# Mutating a minibinder against a mycobacterial DUF222 protein

The starting design is a helical minibinder of 81 residues, modelled against a DUF222 domain-containing protein from Mycobacterium.

Target sequence: MSAGQQLRAALDAALKRESKKLGQPVRWDERERQHVDAACRAADAVELLDQRITAEQAGEQRGSIIVKYLAERRLQDDKVSEHLRWLQLDEFAPLKSPQHVAAGQARWAGVQRGRKGTA

Starting binder sequence: SEDEEEARRELEKAIKNIINAMRKLGKSEDTIKEVIKQVYELFKKYAKDRKKLLKELIKLMKKNGVPVSFIIVLYSAYKPQ

Co-folded model of the target and the binder:
């Protein structure tokens, strides 16, 4: 299972755990799903870059190549962090304007705003 | 309960993934033990503050080169005691 697949499974499990706590089903809305997808793609990129760094360290140990891989790895890992923070920032949006951002929080707390009966 | 047992298994799996990642990065066993100790200390210290816990876990993982994606399994699986 790839790093992105593992991250998706963990995010889905977190959502399921929250749904259980609320006693009602909660789903990723479209914006949330895009952040989940982007985080999973970035996680896969980090995994690939780690494999390439490991191979380079075990082989020729070309410093300029390793530096480039490490720089891109940092950028991709930062993207994972930003998408995960965005998913949490939706949980804080209600504190600023609860009425106008309720749709963004449906994944965690807005069960009354979640899709009912949709397949 | 089954939920507690599943959460424990997921936490143990996440810890194992972090250990394996640090070994692949060439970290010593002593360094790995210290980082894992710090993970558990963060869970105890911020048991009631999931935002701060997540922020501190991200900081710890980035400091040690562990992919941030491994944290979300820890974060999702941990139940405050």
């Amino acid at each position: 299972m790839s790093a992105g697949q593992q991250l998706r499974a963990a995010l889905d499990a977190a959502l399921k755990r929250e749904s259980k706590k609320l006693g009602q089903p909660v789903r990723w809305d479209e914006r949330e799903r895009q952040h989940v997808d982007a985080a999973c793609r970035a996680a896969d990129a980090v995994e690939l870059l780690d494999q390439r760094i490991t191979a380079e360290q075990a082989g020729e140990q070309r410093g300029s190549i390793i530096v480039k891989y490490l720089a891109e790895r940092r950028l991709q890992d930062d993207k994972v962090s930003e998408h995960l923070r965005w998913l949490q920032l939706d949980e804080f949006a209600p504190l600023k304007s609860p009425q106008h951002v309720a749709a963004g929080q449906a994944r965690w707390a807005g069960v009354q705003r979640g899709r009912k009966g949709t397949a | 309960s089954e939920d507690e047992e599943e959460a424990r298994r997921e936490l143990e799996k996440a810890i194992k993934n972090i250990i394996n990642a640090m070994r692949k990065l060439g970290k010593s066993e002593d360094t790995i033990k210290e980082v894992i100790k710090q993970v558990y200390e963060l869970f105890k210290k911020y048991a009631k503050d999931r935002k701060k816990l997540l922020k501190e876990l991200i900081k710890l993982m980035k400091k040690n080169g562990v992919p941030v994606s491994f944290i979300i399994v820890l974060y999702s699986a941990y139940k405050p005691q």

The binder leans on the target with helix 4. Its Val68 rests against the target's Asp77, Val80 and Ser81, while its Ser69, Ile72, Val73 and Ser76 cover a nonpolar strip formed by the target's Leu7, Ala10, Leu11 and Ala14. Elsewhere, the binder's Asp3 and Lys62 form salt bridges with the target's Lys20 and Asp78, respectively.

All structures and binding effects here are computed, not measured, and may be mistaken. Each trial mutates the running best, initially this starting binder, and is judged against it.

## Trial 1: V66H + Y75S

V66H + Y75S is predicted to impair binding. The binder's loop residue Val66 only grazes the target's Arg73 and Asp77, and its Tyr75, in helix 4, has no consistent target contact. The variant cannot be placed reliably, and these sparse contacts do not explain the loss. Neither mutation is kept.

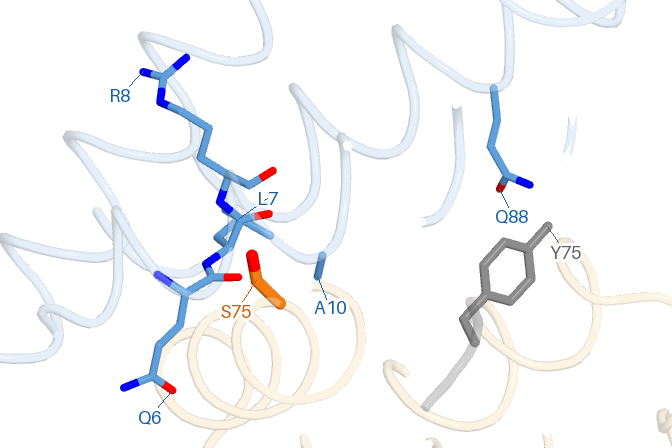
Y75S overlaid on the earlier pose, with the old side chain gray, the new one orange, and target residues including Leu7 and Gln88 blue. Here and below, any dashes link polar atoms that lie close in one sampled model; only those that persist from model to model count as bonds in the text.

## Trial 2: V68S + S76N

The V68S + S76N variant is expected to be a weaker binder and is set aside. Serine reduces the nonpolar surface that Val68 offers the target's Val80, while asparagine puts a larger polar group where Ser76 meets the target's Ala14. Either could disturb helix 4 packing, though the new arrangement is uncertain.

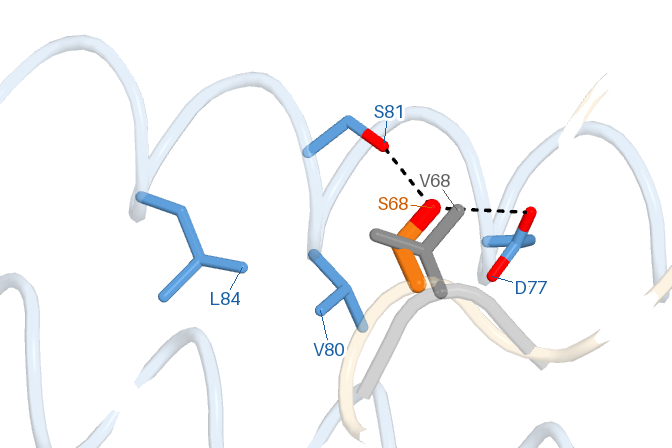
V68S beside the target's Asp77, Val80, Ser81 and Leu84.

## Trial 3: Y75K

Y75K alone is predicted to impair binding severely, so tyrosine stays. Tyr75 has no persistent target partner, and the lysine variant yields no dependable complex. The aromatic ring may support the binder's own structure, or a charge may be unwelcome near the target's leucines, but the contacts establish neither.

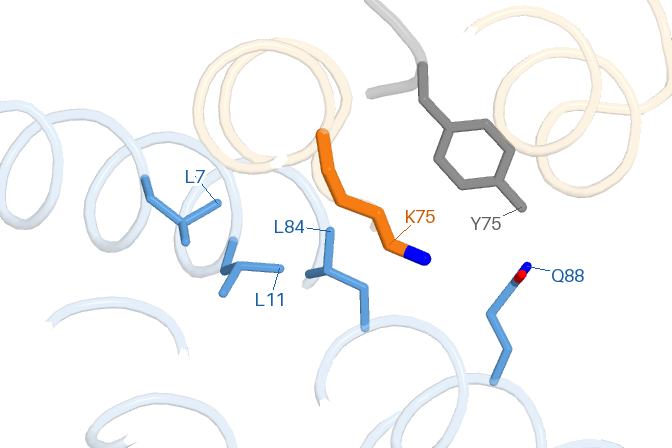
Y75K superimposed on the earlier pose, near the target's Leu7, Leu11 and Leu84.

## Trial 4: I72D

With I72D, the design is expected to be a much weaker binder. Ile72 sits against the target's Leu7 and Leu11, whereas the aspartate variant has no reliable placement. Burying a carboxylate among leucines would strip away its water without supplying a partner, a likely reason for the loss. Isoleucine remains.

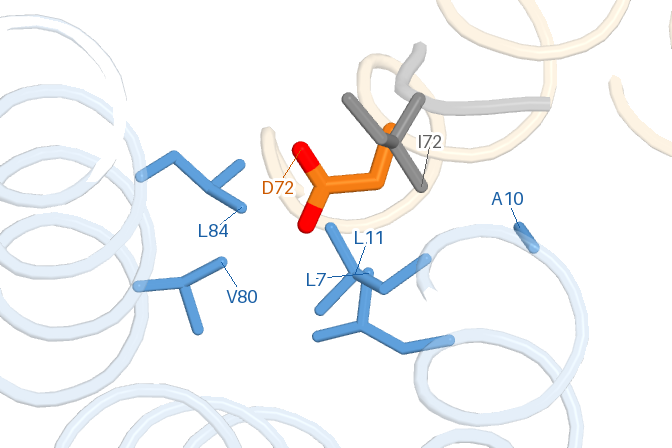
I72D laid onto the earlier pose, among the target's Leu7, Leu11 and Leu84.

## Trial 5: K62Q + Y75S

K62Q + Y75S is predicted to impair binding and is dropped. In helix 3, Lys62 pairs with the target's Asp78 and hydrogen-bonds to its Ser81, although it also lies near the target's positive Arg85. Neutral glutamine would remove both the salt bridge and the repulsion. The new contacts are unresolved, and losing Tyr75 could also account for the result.

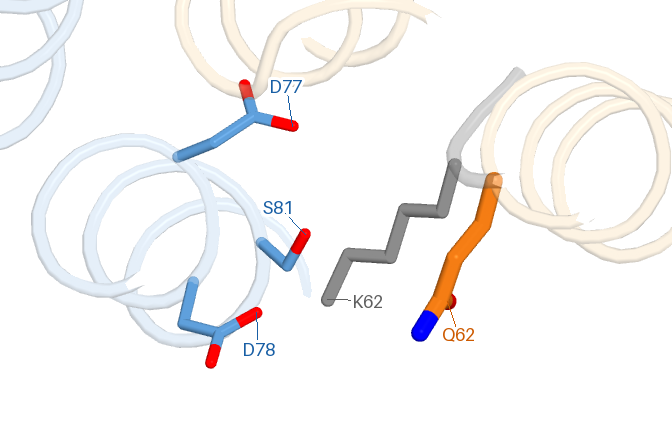
K62Q overlaid on the earlier pose, with the target's Asp77, Asp78 and Ser81.

## Trial 6: N64Y + K79R

N64Y + K79R is predicted to improve binding, and the variant becomes the running best. Position 64, in helix 3, has no lasting target contact before or after. Lys79 has none either, but Arg79 reaches from the terminal loop to lie against the target's Arg17. Flat guanidinium groups can stack despite their like charges, which may help here, although neither mutation is tested alone.

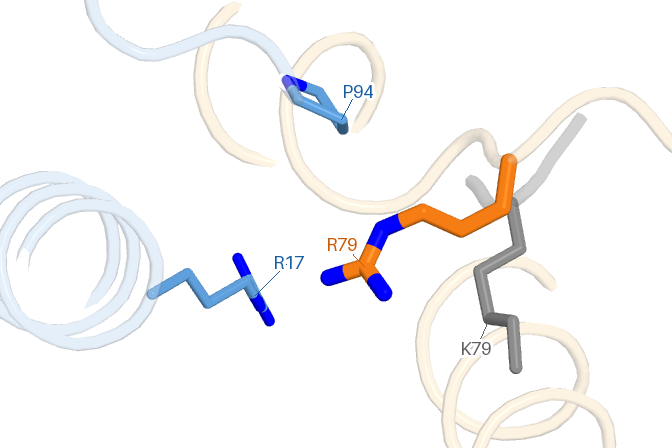
K79R with the target's Arg17 and Pro94.

## Trial 7: S69T + Y75F

A much weaker binder is expected from S69T + Y75F, which is not carried forward. Ser69 fits against the target's Leu7, and Tyr75 now brushes the target's Leu89 and Asp90. Threonine's extra methyl might crowd the interface, or the tyrosine hydroxyl might matter. Without a trustworthy model of the new complex, both possibilities stay open.

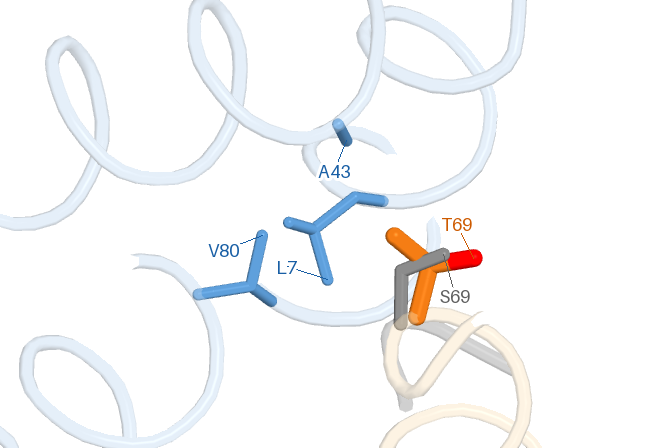
S69T near the target's Leu7, Ala43 and Val80.

## Trial 8: G65E + F70Q

G65E + F70Q leaves predicted binding about the same. Loop position 65 hydrogen-bonds to the target's Arg73 through its backbone, so glutamate can preserve the bond that glycine makes. In helix 4, both Phe70 and Gln70 merely skim the target's Gln6. The running best is unchanged.

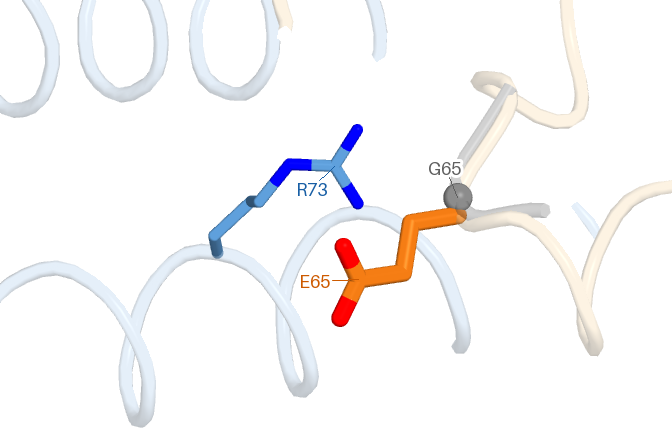
G65E beside the target's Arg73.

## Trial 9: E10W

E10W is predicted to impair binding greatly. In the running best, Glu10 of helix 1 forms a salt bridge with the target's Arg17, and the tryptophan variant has no clear binding position. Losing that negative charge may be especially costly because the binder's Arg79 lies against the same arginine. Glutamate is retained.

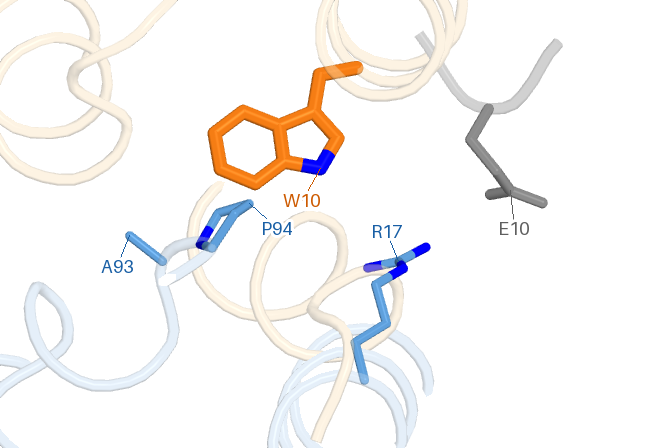
E10W superimposed on the earlier pose, with the target's Arg17, Ala93 and Pro94.

## Trial 10: I71G

The I71G variant is expected to be a much stronger binder and takes over as the running best. Neither isoleucine nor glycine at this helix 4 position steadily touches the target. Elsewhere, the binder's Ser76 gains a hydrogen bond to the backbone of the target's Ala10, while Val68 loses packing with the target's Ser81, and Ile72 with the target's Leu11 and Leu89. Glycine usually destabilizes helices, but removing bulk may let this one settle differently. The contacts alone do not explain so large a gain.

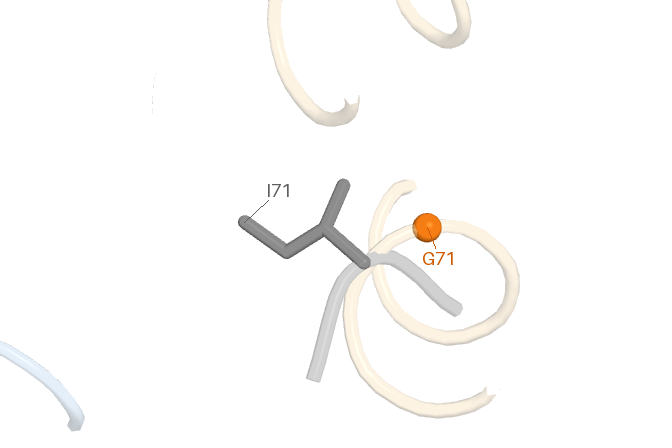
I71G, with no target residue near enough to be drawn.

## Trial 11: L25A + V73M

Together, L25A + V73M are predicted to impair binding, and both are discarded. Shortening Leu25 in helix 1 removes its contact with the target's Asp50. Met73 lies against the target's Gln6 and Leu7, whereas Val73 covers the target's Ala10. These changes apparently outweigh new contacts from Val68 to the target's Ser81 and from Tyr75 to the target's Leu89 backbone.

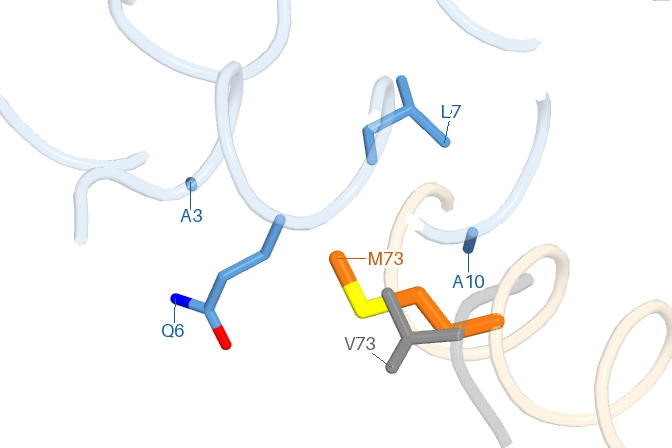
V73M among the target's Ala3, Gln6, Leu7 and Ala10.

## Trial 12: D3N + K62L

D3N + K62L is expected to give a weaker binder. The neutral replacements break the salt bridges to the target's Lys20 and Asp78, leaving only glancing contacts, and the binder's Val73 comes away from the target's Ala10. Lost charge pairing is a plausible cause, though the share of each bridge is unknown. Both charged residues stay.

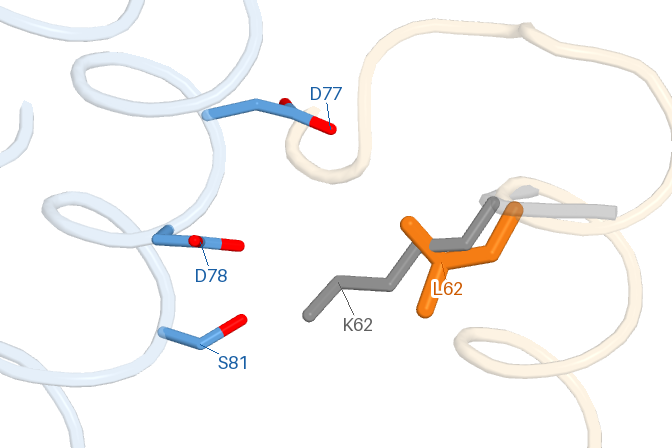
K62L with the target's Asp77, Asp78 and Ser81.

## Trial 13: V68I + F70M

Little change in binding is predicted for V68I + F70M, so the running best stands. Ile68 keeps the backbone hydrogen bond to the target's Asp77 and reaches the target's Val80, while Met70 has no regular partner. Helix 3 gains packing with the target's Glu91, Pro94 and Leu95, but the binder's Leu25, Lys62 and Val73 each lose an interaction. The gains and losses may cancel.

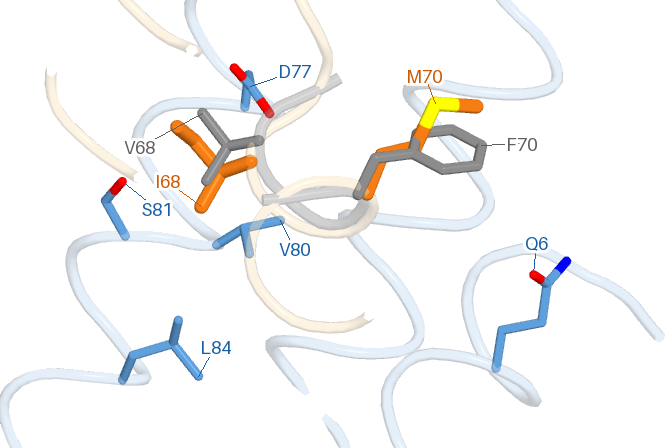
V68I + F70M with target residues including Gln6, Asp77 and Val80.

## Trial 14: I72W

I72W is expected to bind about as well as the running best and is not adopted. Ile72 touches the target's Leu7 and Leu84, whereas tryptophan spreads over the target's Ser81, Leu84, Arg85 and Leu89, hydrogen-bonding to the serine. The binder's Glu10 regains its salt bridge and its Val68 gains packing, but its Ser69 leaves the target's Leu7. The site seems to accommodate a large ring without net benefit.

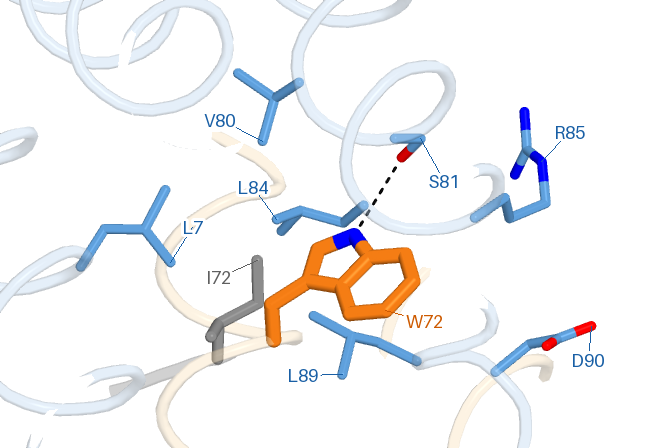
I72W among target residues including Ser81, Leu84, Arg85 and Leu89.

## Trial 15: F70P + I72Q

F70P + I72Q is predicted to impair binding sharply and is rejected. Phe70 hardly meets the target's Gln6, but proline could distort helix 4 itself. Glutamine meanwhile puts a polar amide where Ile72 meets the target's Leu7 and Leu84. Either may contribute, as no credible complex emerges to distinguish them.

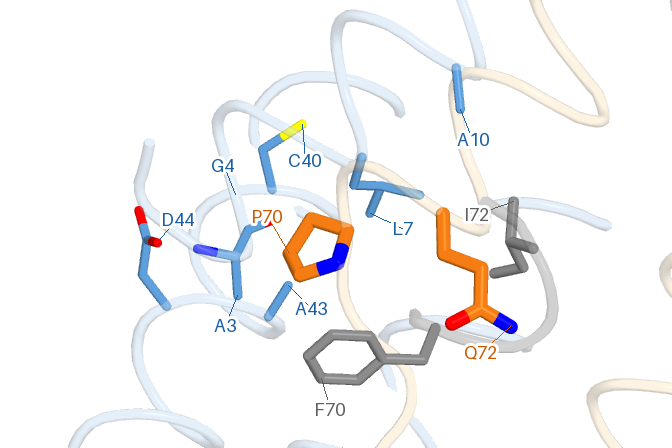
F70P + I72Q laid onto the earlier pose, with target residues including Ala3, Leu7 and Ala43.

## Trial 16: D3P + V73R

The design carrying D3P + V73R is expected to be a far weaker binder. Proline cannot reproduce Asp3's salt bridge to the target's Lys20, and arginine brings a long, charged chain to where Val73 rests on the target's small Ala10. Both look like poor matches, although the variant's placement is uncertain. Neither is kept.

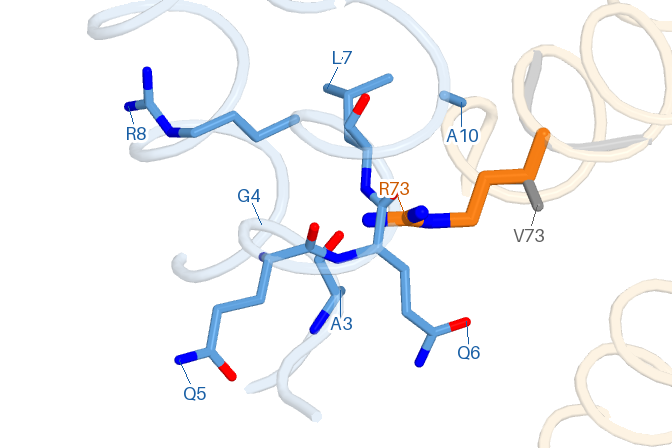
V73R overlaid on the earlier pose, near target residues including Leu7, Arg8 and Ala10.

## Trial 17: K51T + S76L

K51T + S76L is predicted to improve binding, giving a new running best. In helix 3, Lys51 only grazes the target's Asp90 and Glu91, whereas Thr51 settles against the target's Pro94. Leu76 gives up serine's side-chain hydrogen bonds to the target's Ala10 and Arg17, keeps the backbone bond to that arginine, and nestles among the target's Ala10, Leu11, Glu91 and Phe92. Filling this largely nonpolar space plausibly helps, but the two mutations cannot be credited separately.

Elsewhere, the binder's Glu10 pairs with the target's Arg17, and the backbone of Leu25 bonds to the target's Thr54. The binder's Val73 replaces Ser69 and Ile72 against the target's Leu7.

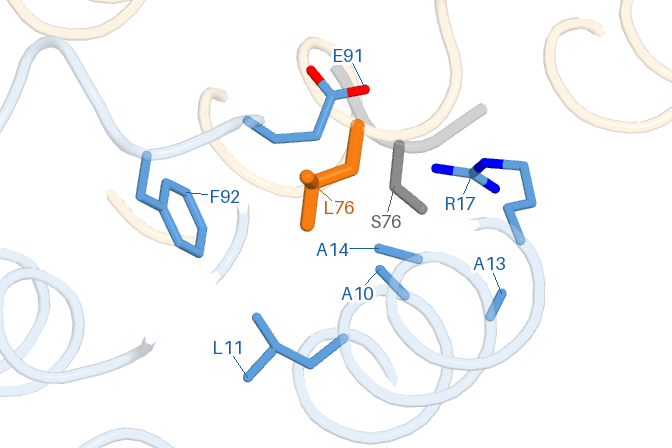
S76L among target residues including Ala10, Leu11, Glu91 and Phe92.

## Trial 18: I72L + L76Y

I72L + L76Y is expected to produce a much weaker binder, so the running best holds. Leu72 keeps contact with the target's Leu84 but trades the target's Phe92 for its Leu7. Tyr76 leaves the target's Ala10 and Leu11 for its Ala14. The binder also loses the salt bridges from Glu10 and Arg50 and the backbone bond from Leu25. The altered shapes may shift the whole binder, with either mutation potentially responsible.

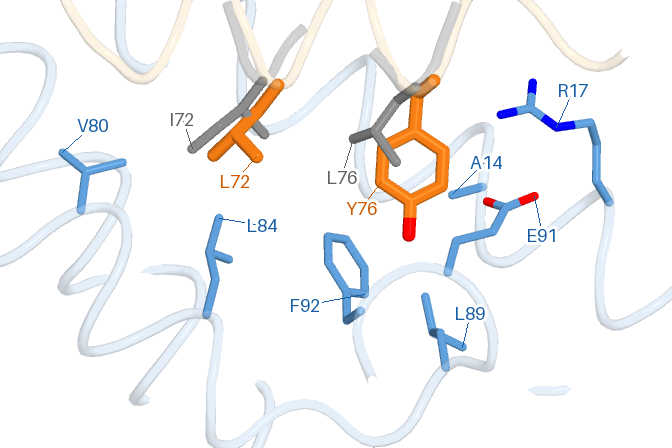
I72L + L76Y with target residues including Ala14, Leu84 and Phe92.

## The best design: K51T + N64Y + I71G + S76L + K79R

The trial 17 variant ranks highest overall. Its interface is modelled with confidence, and it is expected to be a much stronger binder than the starting design.

Final binder sequence: SEDEEEARRELEKAIKNIINAMRKLGKSEDTIKEVIKQVYELFKKYAKDRTKLLKELIKLMKKYGVPVSFGIVLYLAYRPQ

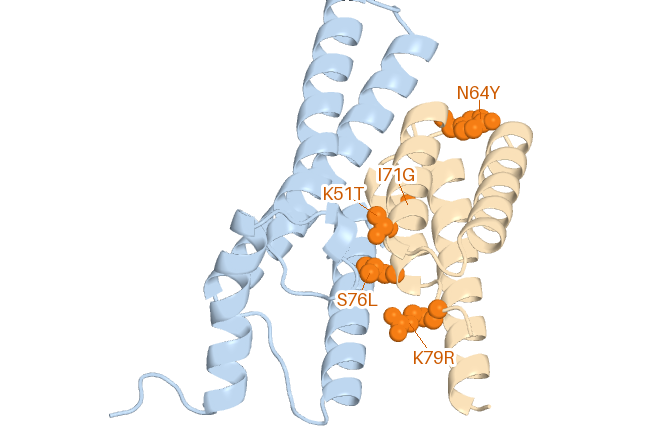
The whole final complex, with the target pale blue, the binder pale orange, and side chains that differ from the start as orange spheres.

## What this target wants from a binder

The predictions favor a nonpolar face on helix 4. The binder's Val68 meets the target's Asp77, Ile72 covers the target's Leu84 and Phe92, Val73 covers the target's Leu7 and Ala10, and Leu76 reaches the target's Leu11 and Phe92. They also favor keeping the binder's Tyr75, which ends up bonded to the backbone of the target's Glu91, and placing glycine at 71, where the benefit appears indirect.

Around this face, the favored design pairs its Glu10, Arg50 and Lys62 with the target's Arg17, Glu91 and Asp78, respectively. Its Leu25, Thr51 and Arg79 add packing, while positions 65 and 70 seem to tolerate some polar replacements.

The clearest things to avoid are aspartate at 72, lysine at 75 and tryptophan in place of Glu10, each predicted to be very costly alone. Paired mutations argue more tentatively against polar groups at 68, 72 and 73, proline at 70, and neutralizing the salt bridges. Shape seems to matter as well as polarity: tryptophan is tolerated at 72, yet leucine there combined with tyrosine at 76 is strongly disfavored.